A binder for this site on a LytTR family transcriptional regulator from Bacteroidota faces a mixed chemical problem. Greasy leucines lie beside a loop of polar and charged residues, and covering either means replacing water with something that suits it.

Target: MEESPNNTLKPIVLKTSVGFIFYDYIEVIMCCADGNNTIVFTTLKESSVKILHRISYIEKKYQNEKFLRCHKSYMINLVYLEKLLVKTHQAQLKGGYTVPLSNDCWRKLRNLTETSI

Starting nanobody: QVQLVETGGGLVQTGGSLRLSCKASGRTGGIYATGWFRQAPGKERDFVAKIQVLTGITTYADSVKGRFTISRDNASNMVYLLMNNLKPEDTAVYYCAALLNVYGWLDRPEDASYWGQGTQVTVSS

Predicted complex (target, then binder):
Amino acid sequence: MEESPNNTLKPIVLKTSVGFIFYDYIEVIMCCADGNNTIVFTTLKESSVKILHRISYIEKKYQNEKFLRCHKSYMINLVYLEKLLVKTHQAQLKGGYTVPLSNDCWRKLRNLTETSI
Amino acid sequence: QVQLVETGGGLVQTGGSLRLSCKASGRTGGIYATGWFRQAPGKERDFVAKIQVLTGITTYADSVKGRFTISRDNASNMVYLLMNNLKPEDTAVYYCAALLNVYGWLDRPEDASYWGQGTQVTVSS
């Protein structure tokens, strides 16, 4: 029972301009597309880092069930989901981040969380 | 409350196929993940496969990768486990499980919020 089948303990290895950086999934709060690159926001002291991969590459390589591609330009870690903002169709994450949700993602995520209020 | 009902179990020869179904009913809007576990005689209930409702991401135990496929029908709240190339070691009671916690993981039997009654799969030599 100690082995996890969903691979949540494997390090996330991302390419930067000066080398490679290693994260656990719990350290990643969200990702934001930046042209052909991705800005990764973390719980660490260096709270954002530019990664030399498209957001779609990161999404495909690290198919973690907590990572939700909630918008064409954003991927969030559901562990940090704090609030859904009804008027703006946005998610607010722990750490003060607010991201837009696609219409489809808004409806699905609202259904999961609305019944817990 | 959520109720889960499994169907599709039975007796099949080695190399055969079965498709298990899990129908969720009741207050199903909170289901974050649905999965399958199995319990062979004298053994503990072990993880087989799961599907996360939001993204459709699937996860499989190593012993079933490439042979089993989990899928979900959005319209019917049905979750399926297609089991191909069955082996005698796949013989077990198969249980559908649901997790209603968006922060949790459906990895171990104690993680499940709800269980079905189970359906017997027997693979003969």
């Amino acid at each position: 029972m100690e082995e996890s089948p969903n691979n949540t303990l494997k390090p996330i290895v991302l390419k930067t301009s000066v080398g490679f950086i290693f994260y656990d999934y719990i350290e990643v709060i969200m990702c934001c597309a930046d042209g052909n690159n991705t800005i990764v926001f973390t719980t660490l002291k260096e709270s954002s880092v530019k990664i030399l991969h498209r957001i779609s590459y990161i999404e495909k390589k690290y198919q973690n069930e907590k990572f939700l591609r909630c918008h064409k330009s954003y991927m969030i870690n559901l562990v940090y989901l704090e609030k859904l903002l009804v008027k703006t169709h946005q998610a607010q994450l722990k750490g003060g981040y607010t991201v837009p949700l696609s219409n489809d993602c808004w409806r699905k995520l609202r259904n999961l969380t609305e019944t817990s209020i | 409350q959520v109720q889960l009902v499994e169907t599709g179990g039975g007796l099949v020869q080695t190399g055969g196929s079965l498709r298990l179904s899990c129908k969720a009913s009741g207050r199903t809007g909170g289901i974050y993940a649905t999965g399958w576990f199995r319990q062979a005689p004298g053994k503990e209930r072990d993880f087989v496969a799961k599907i996360q409702v939001l993204t459709g991401i699937t996860t499989y135990a190593d012993s079933v990768k490439g042979r089993f496929t989990i899928s979900r029908d959005n319209a019917s709240n049905m979750v399926y486990l297609l089991m191909n190339n069955l082996k005698p070691e796949d013989t077990a009671v198969y249980y559908c499980a649901a997790l209603l916690n968006v922060y949790g993981w459906l990895d171990r039997p104690e993680d499940a919020s709800y269980w079905g009654q189970g359906t017997q799969v027997t693979v003969s030599s």

Residues are numbered sequentially along each chain, not by an antibody scheme. Every structure and binding verdict here is a prediction from a modelled interface, not a measurement. Each round mutates the parent, the best design so far.

Round 1. Does G29A+K50R+G56D+Y103K leave the binder's affinity intact? Binder G29 grazes target N111 and L112, K50 forms a salt bridge with target E65, and G56 has no steady contact. Y103 rests on target V79 and hydrogen-bonds to the L81 backbone.

Prediction: No, affinity actually rises sharply. R50 keeps the salt bridge and now packs against target E65, as does binder I57, while T59 hydrogen-bonds to it. K103 preserves the tyrosine's contacts, A29 also brushes target T115, and D56 stays free. A closer fit around E65 may explain the gain, but no single mutation can be credited. All four enter the parent.

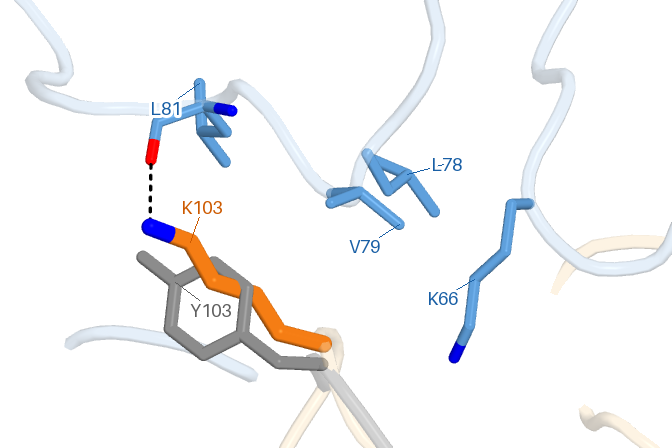
Y103K near target K66, L78, V79 and L81, with the old side chain gray, the new one orange and target residues blue. In every panel, a dashed line is a polar contact in that particular model; a bond that most other predictions lack is treated as absent in the text.

Round 2. Is I57F worth pursuing for binding? Binder I57, in CDR2, lies against target Q63, N64 and E65.

Prediction: Yes, it binds better. F57 covers the same residues, and its flat ring probably offers the loop a broader surface. Binder W105 trades target E65 for V79, and T59 loses its hydrogen bond. The parent takes F57.

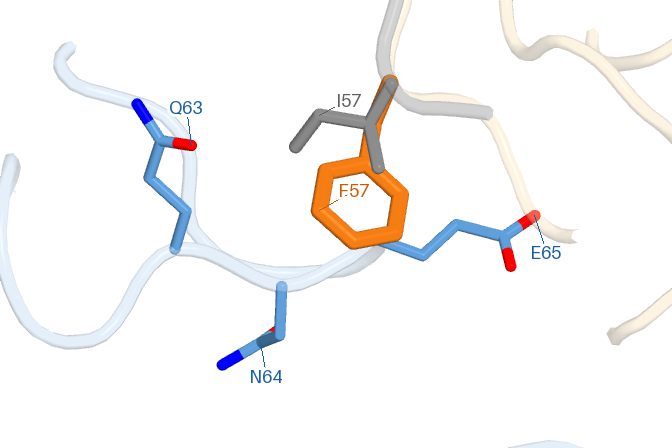
I57F beside target Q63, N64 and E65.

Round 3. Would L100N help or hurt the interaction? Binder L100, in CDR3, has no steady target contact.

Prediction: Neither, really. N100 only skims target S116, apparently too peripheral a contact to matter. The parent keeps L100.

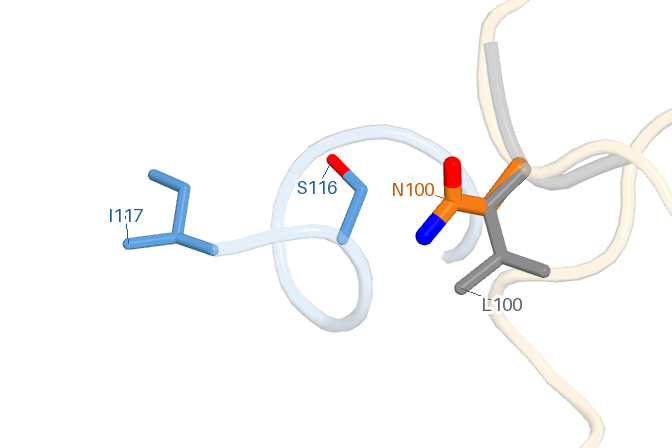
L100N near target S116 and I117.

Round 4. True or false: F57Y would cost the binder some binding. Its F57 covers target Q63, N64 and E65.

Prediction: False; binding is retained. Y57 covers the same stretch, and its hydroxyl finds no hydrogen-bond partner on the target. Binder G30 loses a backbone hydrogen bond to target T115 without evident cost. Either ring seems to serve, and F57 stays.

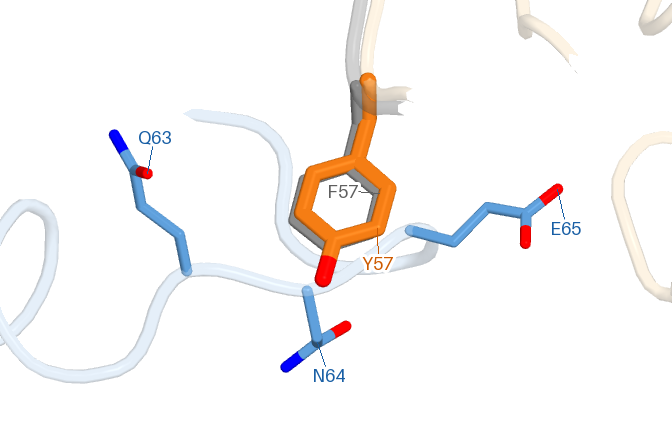
F57Y beside target Q63, N64 and E65.

Round 5. Does Y32R leave affinity intact? Binder Y32, in CDR1, hydrogen-bonds to the backbone of target E65 and leans on L112.

Prediction: No, affinity drops steeply. The variant has no reliable modelled placement, so its contacts are unknown. A flexible, charged arginine probably cannot replace a rigid ring that meets a leucine while positioning a hydroxyl. Y32 stays.

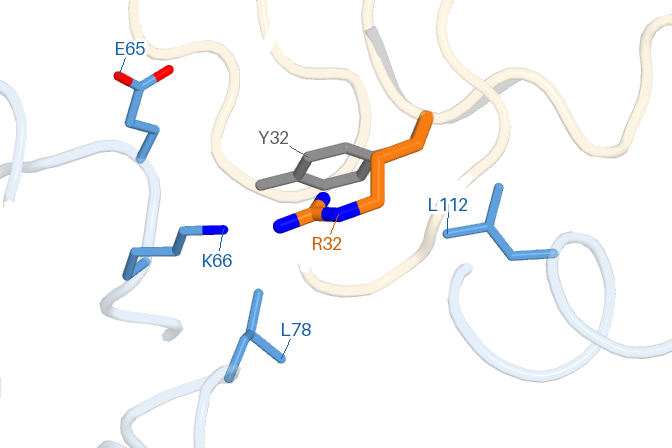
Y32R with target E65, K66, L78 and L112.

Round 6. Is V102F worth pursuing? Binder V102, in CDR3, touches target L78, and its backbone hydrogen-bonds to K66.

Prediction: Not for binding; it is about unchanged. F102 keeps the backbone bond and rests on target L81 and T113 instead, while binder Y32 adds packing on E65. One set of contacts seems to substitute for another. The parent keeps V102.

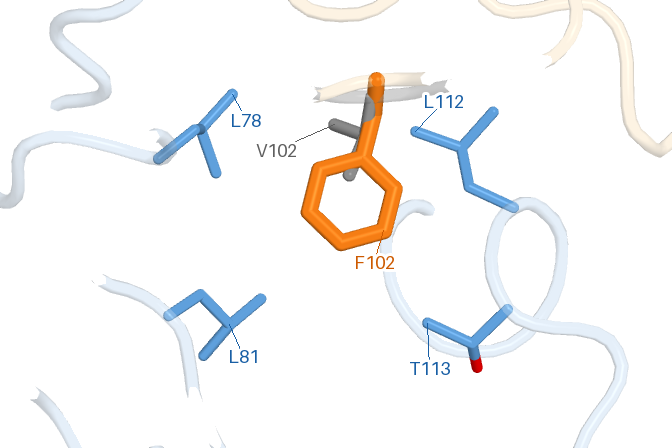
V102F among target L78, L81, L112 and T113.

Round 7. Would A29S+Y32F+F57I+R108E help or hurt? Binder A29 brushes target N111, L112 and T115, and Y32 joins the E65 backbone to L112. F57 covers target Q63 through E65, and binder R108 grazes target E2.

Prediction: Hurt, badly. F32 packs on target L78 and L112 but has no hydroxyl to bond with E65. S29 sits against target N111, I57 covers the usual loop, and E108 has no steady contact. Binder D107 also loses its hydrogen bond to target N6. The missing hydroxyl and the reversal of round 2 are plausible causes, though neither is isolated here. The parent stands.

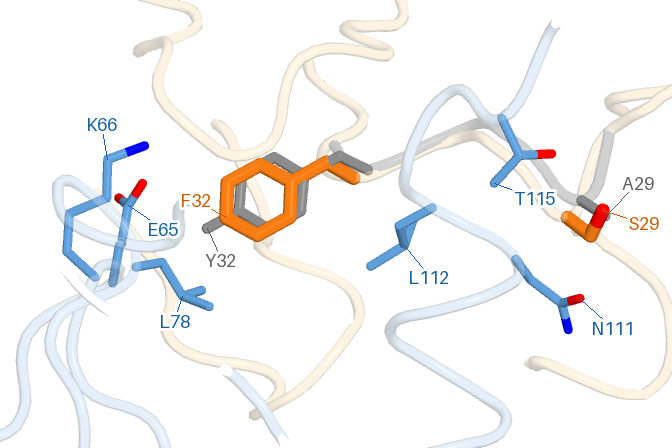
Y32F and A29S with target E65, K66, L78, N111, L112 and T115.

Round 8. True or false: I31M+Y32H+Q52Y+Y114H would cost binding. Binder I31 lightly touches target L112, Y32 and Q52 both hydrogen-bond to the target E65 backbone, and Y114 has no steady contact.

Prediction: True, much binding is lost. No trustworthy complex emerges. Replacing both partners of the E65 backbone may be responsible, but the four mutations cannot be separated. None is kept.

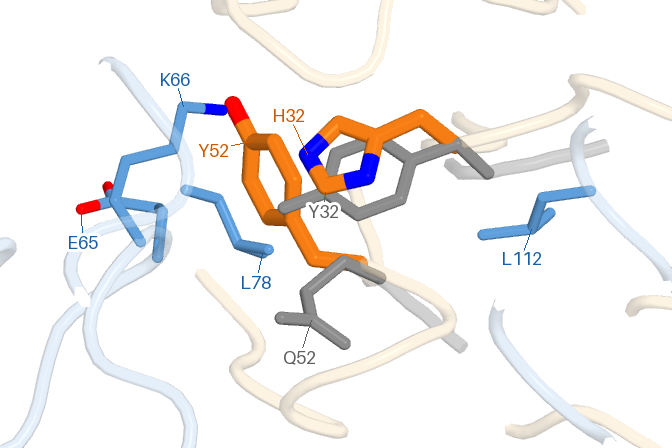
Y32H and Q52Y near target E65, K66, L78 and L112.

Round 9. Does L54R leave affinity intact? Binder L54, in CDR2, nestles among target L68, K108, L109 and L112.

Prediction: No, affinity falls a long way, and the binding geometry becomes uncertain. Arginine would push a charge among leucines and next to a lysine, which is likely unfavorable. L54 stays.

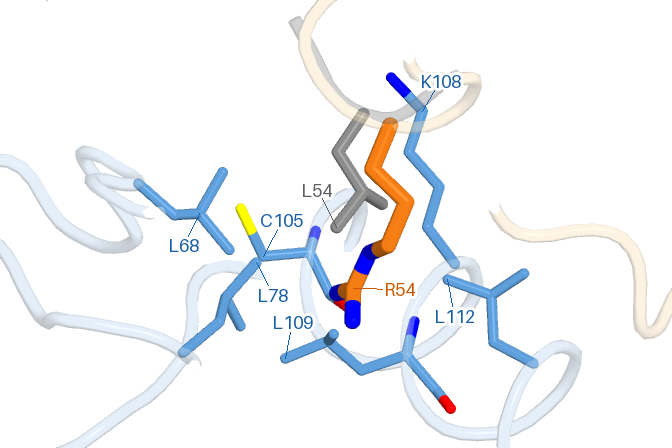
L54R laid onto the parent's pose, with target L68, L78, C105, K108, L109 and L112.

Round 10. Is Y32F+R50Q+F57Q+D107P worth pursuing? Binder Y32 bonds to the target E65 backbone, R50 pairs with that residue's charge, and F57 covers its loop. D107 lies along target S4, P5 and N6, hydrogen-bonding to S4 and N6.

Prediction: No, it binds far worse, with no dependable docked arrangement. The mutations remove a hydroxyl, a positive charge and a ring around target E65, and proline cannot make aspartate's side-chain bonds. Any of these losses could contribute. The parent is unchanged.

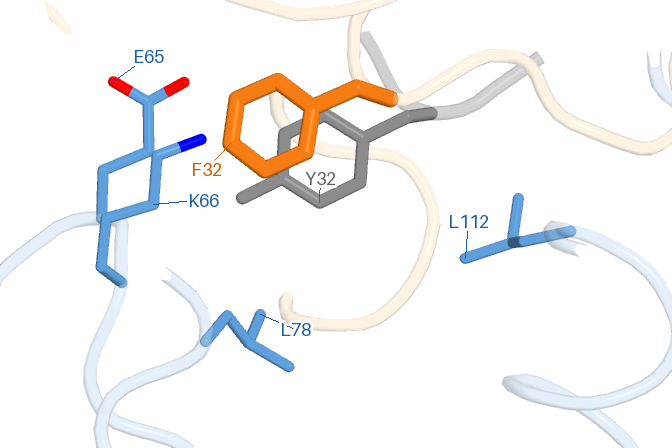
Y32F laid onto the parent's pose, with target E65, K66, L78 and L112.

Round 11. Would Y32D help or hurt? Binder Y32 spans the gap between the target E65 backbone and L112.

Prediction: Hurt, severely. D32 forms a salt bridge with target K66, and binder T55 picks up the E65 backbone. Both tyrosine contacts vanish, however, along with binder F47's and D107's respective packing and hydrogen bond to target N6. An exposed ion pair apparently cannot repay these losses. Y32 stays.

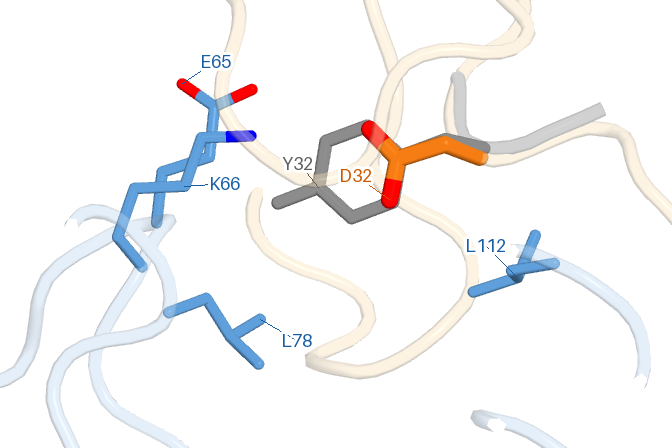
Y32D with target E65, K66, L78 and L112.

Round 12. True or false: L54Q would cost binding. Binder L54 fills the space among target L68, K108, L109 and L112.

Prediction: True, and the loss is large. The model finds no convincing placement. Glutamine is neutral, so charge alone cannot explain both this result and L54R; the patch more likely disfavors polar groups generally. L54 stays.

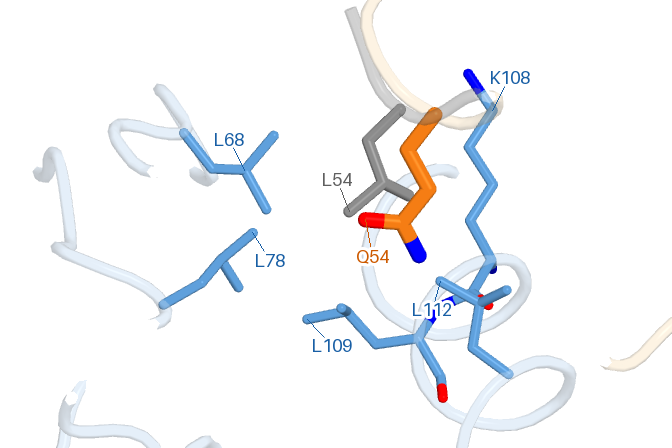
L54Q laid onto the parent's pose, with target L68, L78, K108, L109 and L112.

Round 13. Does I31V leave affinity intact? Binder I31, in CDR1, only grazes target L112.

Prediction: Yes, affinity is essentially intact. V31 makes the same light contact, suggesting that the extra carbon contributes little. The parent keeps I31.

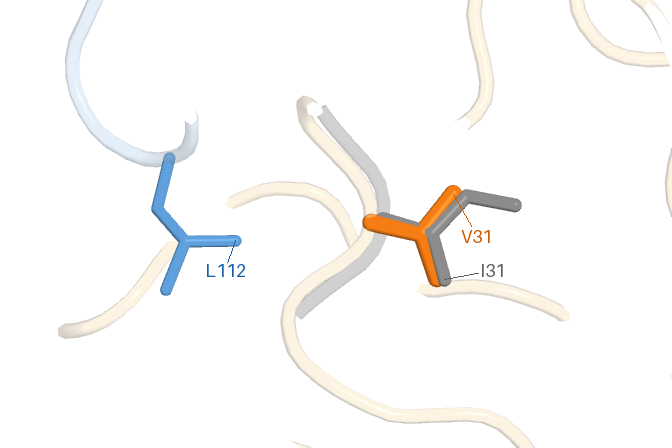
I31V near target L112.

Round 14. Is L54I+K103R+G104D+D107T worth pursuing? Binder L54 occupies the target's leucine patch, and K103 packs on target V79 and L81, bonding to the latter's backbone. G104's backbone bonds to target K66, and D107 holds target S4 through N6.

Prediction: No, it binds much worse. The binder shifts, and I54 no longer reaches target L109. R103 bonds to the V79 backbone instead, D104 keeps the K66 bond, and T107 merely brushes P5. Binder W105 also leaves target V79. Several small misfits may add up, so isoleucine alone cannot be blamed. Nothing is carried forward.

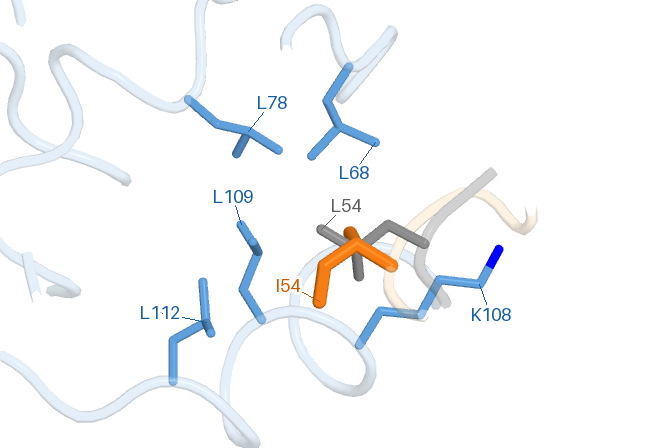
L54I among target L68, L78, K108, L109 and L112.

Round 15. Would D111N help or hurt? Binder D111, in CDR3, has no steady target contact.

Prediction: Help. Binder N111 has no steady contact either, while binder F47 and D107 lose interactions with target N6, and W105 leaves target Y25. The contacts do not explain the gain, though removing a charge might alter the loop's shape or electrostatics. The mutation is kept.

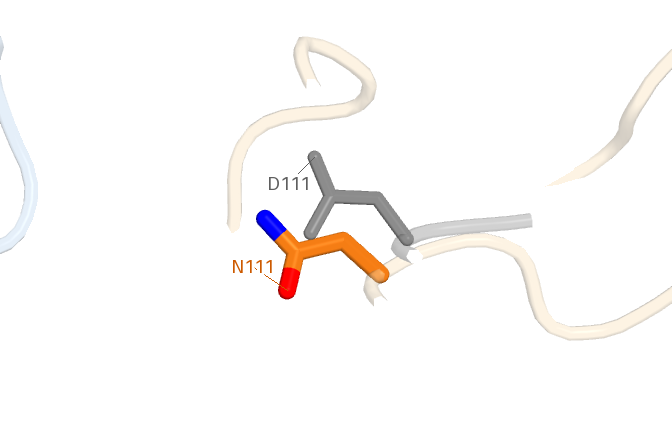
Binder D111N, with no target residue close enough to draw.

The best design is G29A+K50R+G56D+I57F+Y103K+D111N. It has a confidently modelled interface and is predicted to bind far better than the starting nanobody.

Final nanobody: QVQLVETGGGLVQTGGSLRLSCKASGRTAGIYATGWFRQAPGKERDFVARIQVLTDFTTYADSVKGRFTISRDNASNMVYLLMNNLKPEDTAVYYCAALLNVKGWLDRPENASYWGQGTQVTVSS

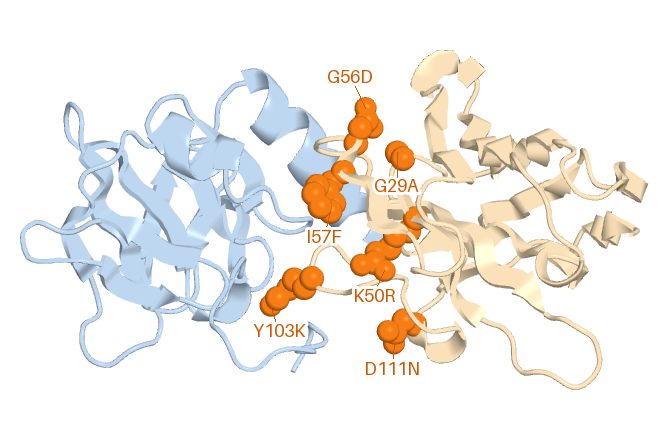
The final complex, with the target pale blue, the binder pale orange and the mutated side chains as orange spheres.

The predictions favor a binder that surrounds target E65 and covers the neighboring leucines. Binder position 32 suits tyrosine, whose hydroxyl can bond to the E65 backbone while its ring meets L78 and L112. Position 54 suits leucine, packed against target L68, K108, L109 and L112. Position 57 prefers an aromatic ring over the Q63 to E65 loop.

Binder R50 supplies a positive partner for target E65, and Q52 another bond to its backbone. In CDR3, the backbones of V102 and G104 hold target K66, while K103 and W105 cover V79. Apart from V102, these residues are never varied alone, so their individual worth is less certain.

Binder positions 31, 100 and 102 tolerate the substitutions tried, and binder 111 favors asparagine over aspartate for unclear reasons. The modelling argues most strongly against a charged replacement for Y32, even one that gains a salt bridge, and against a polar or charged side chain at 54.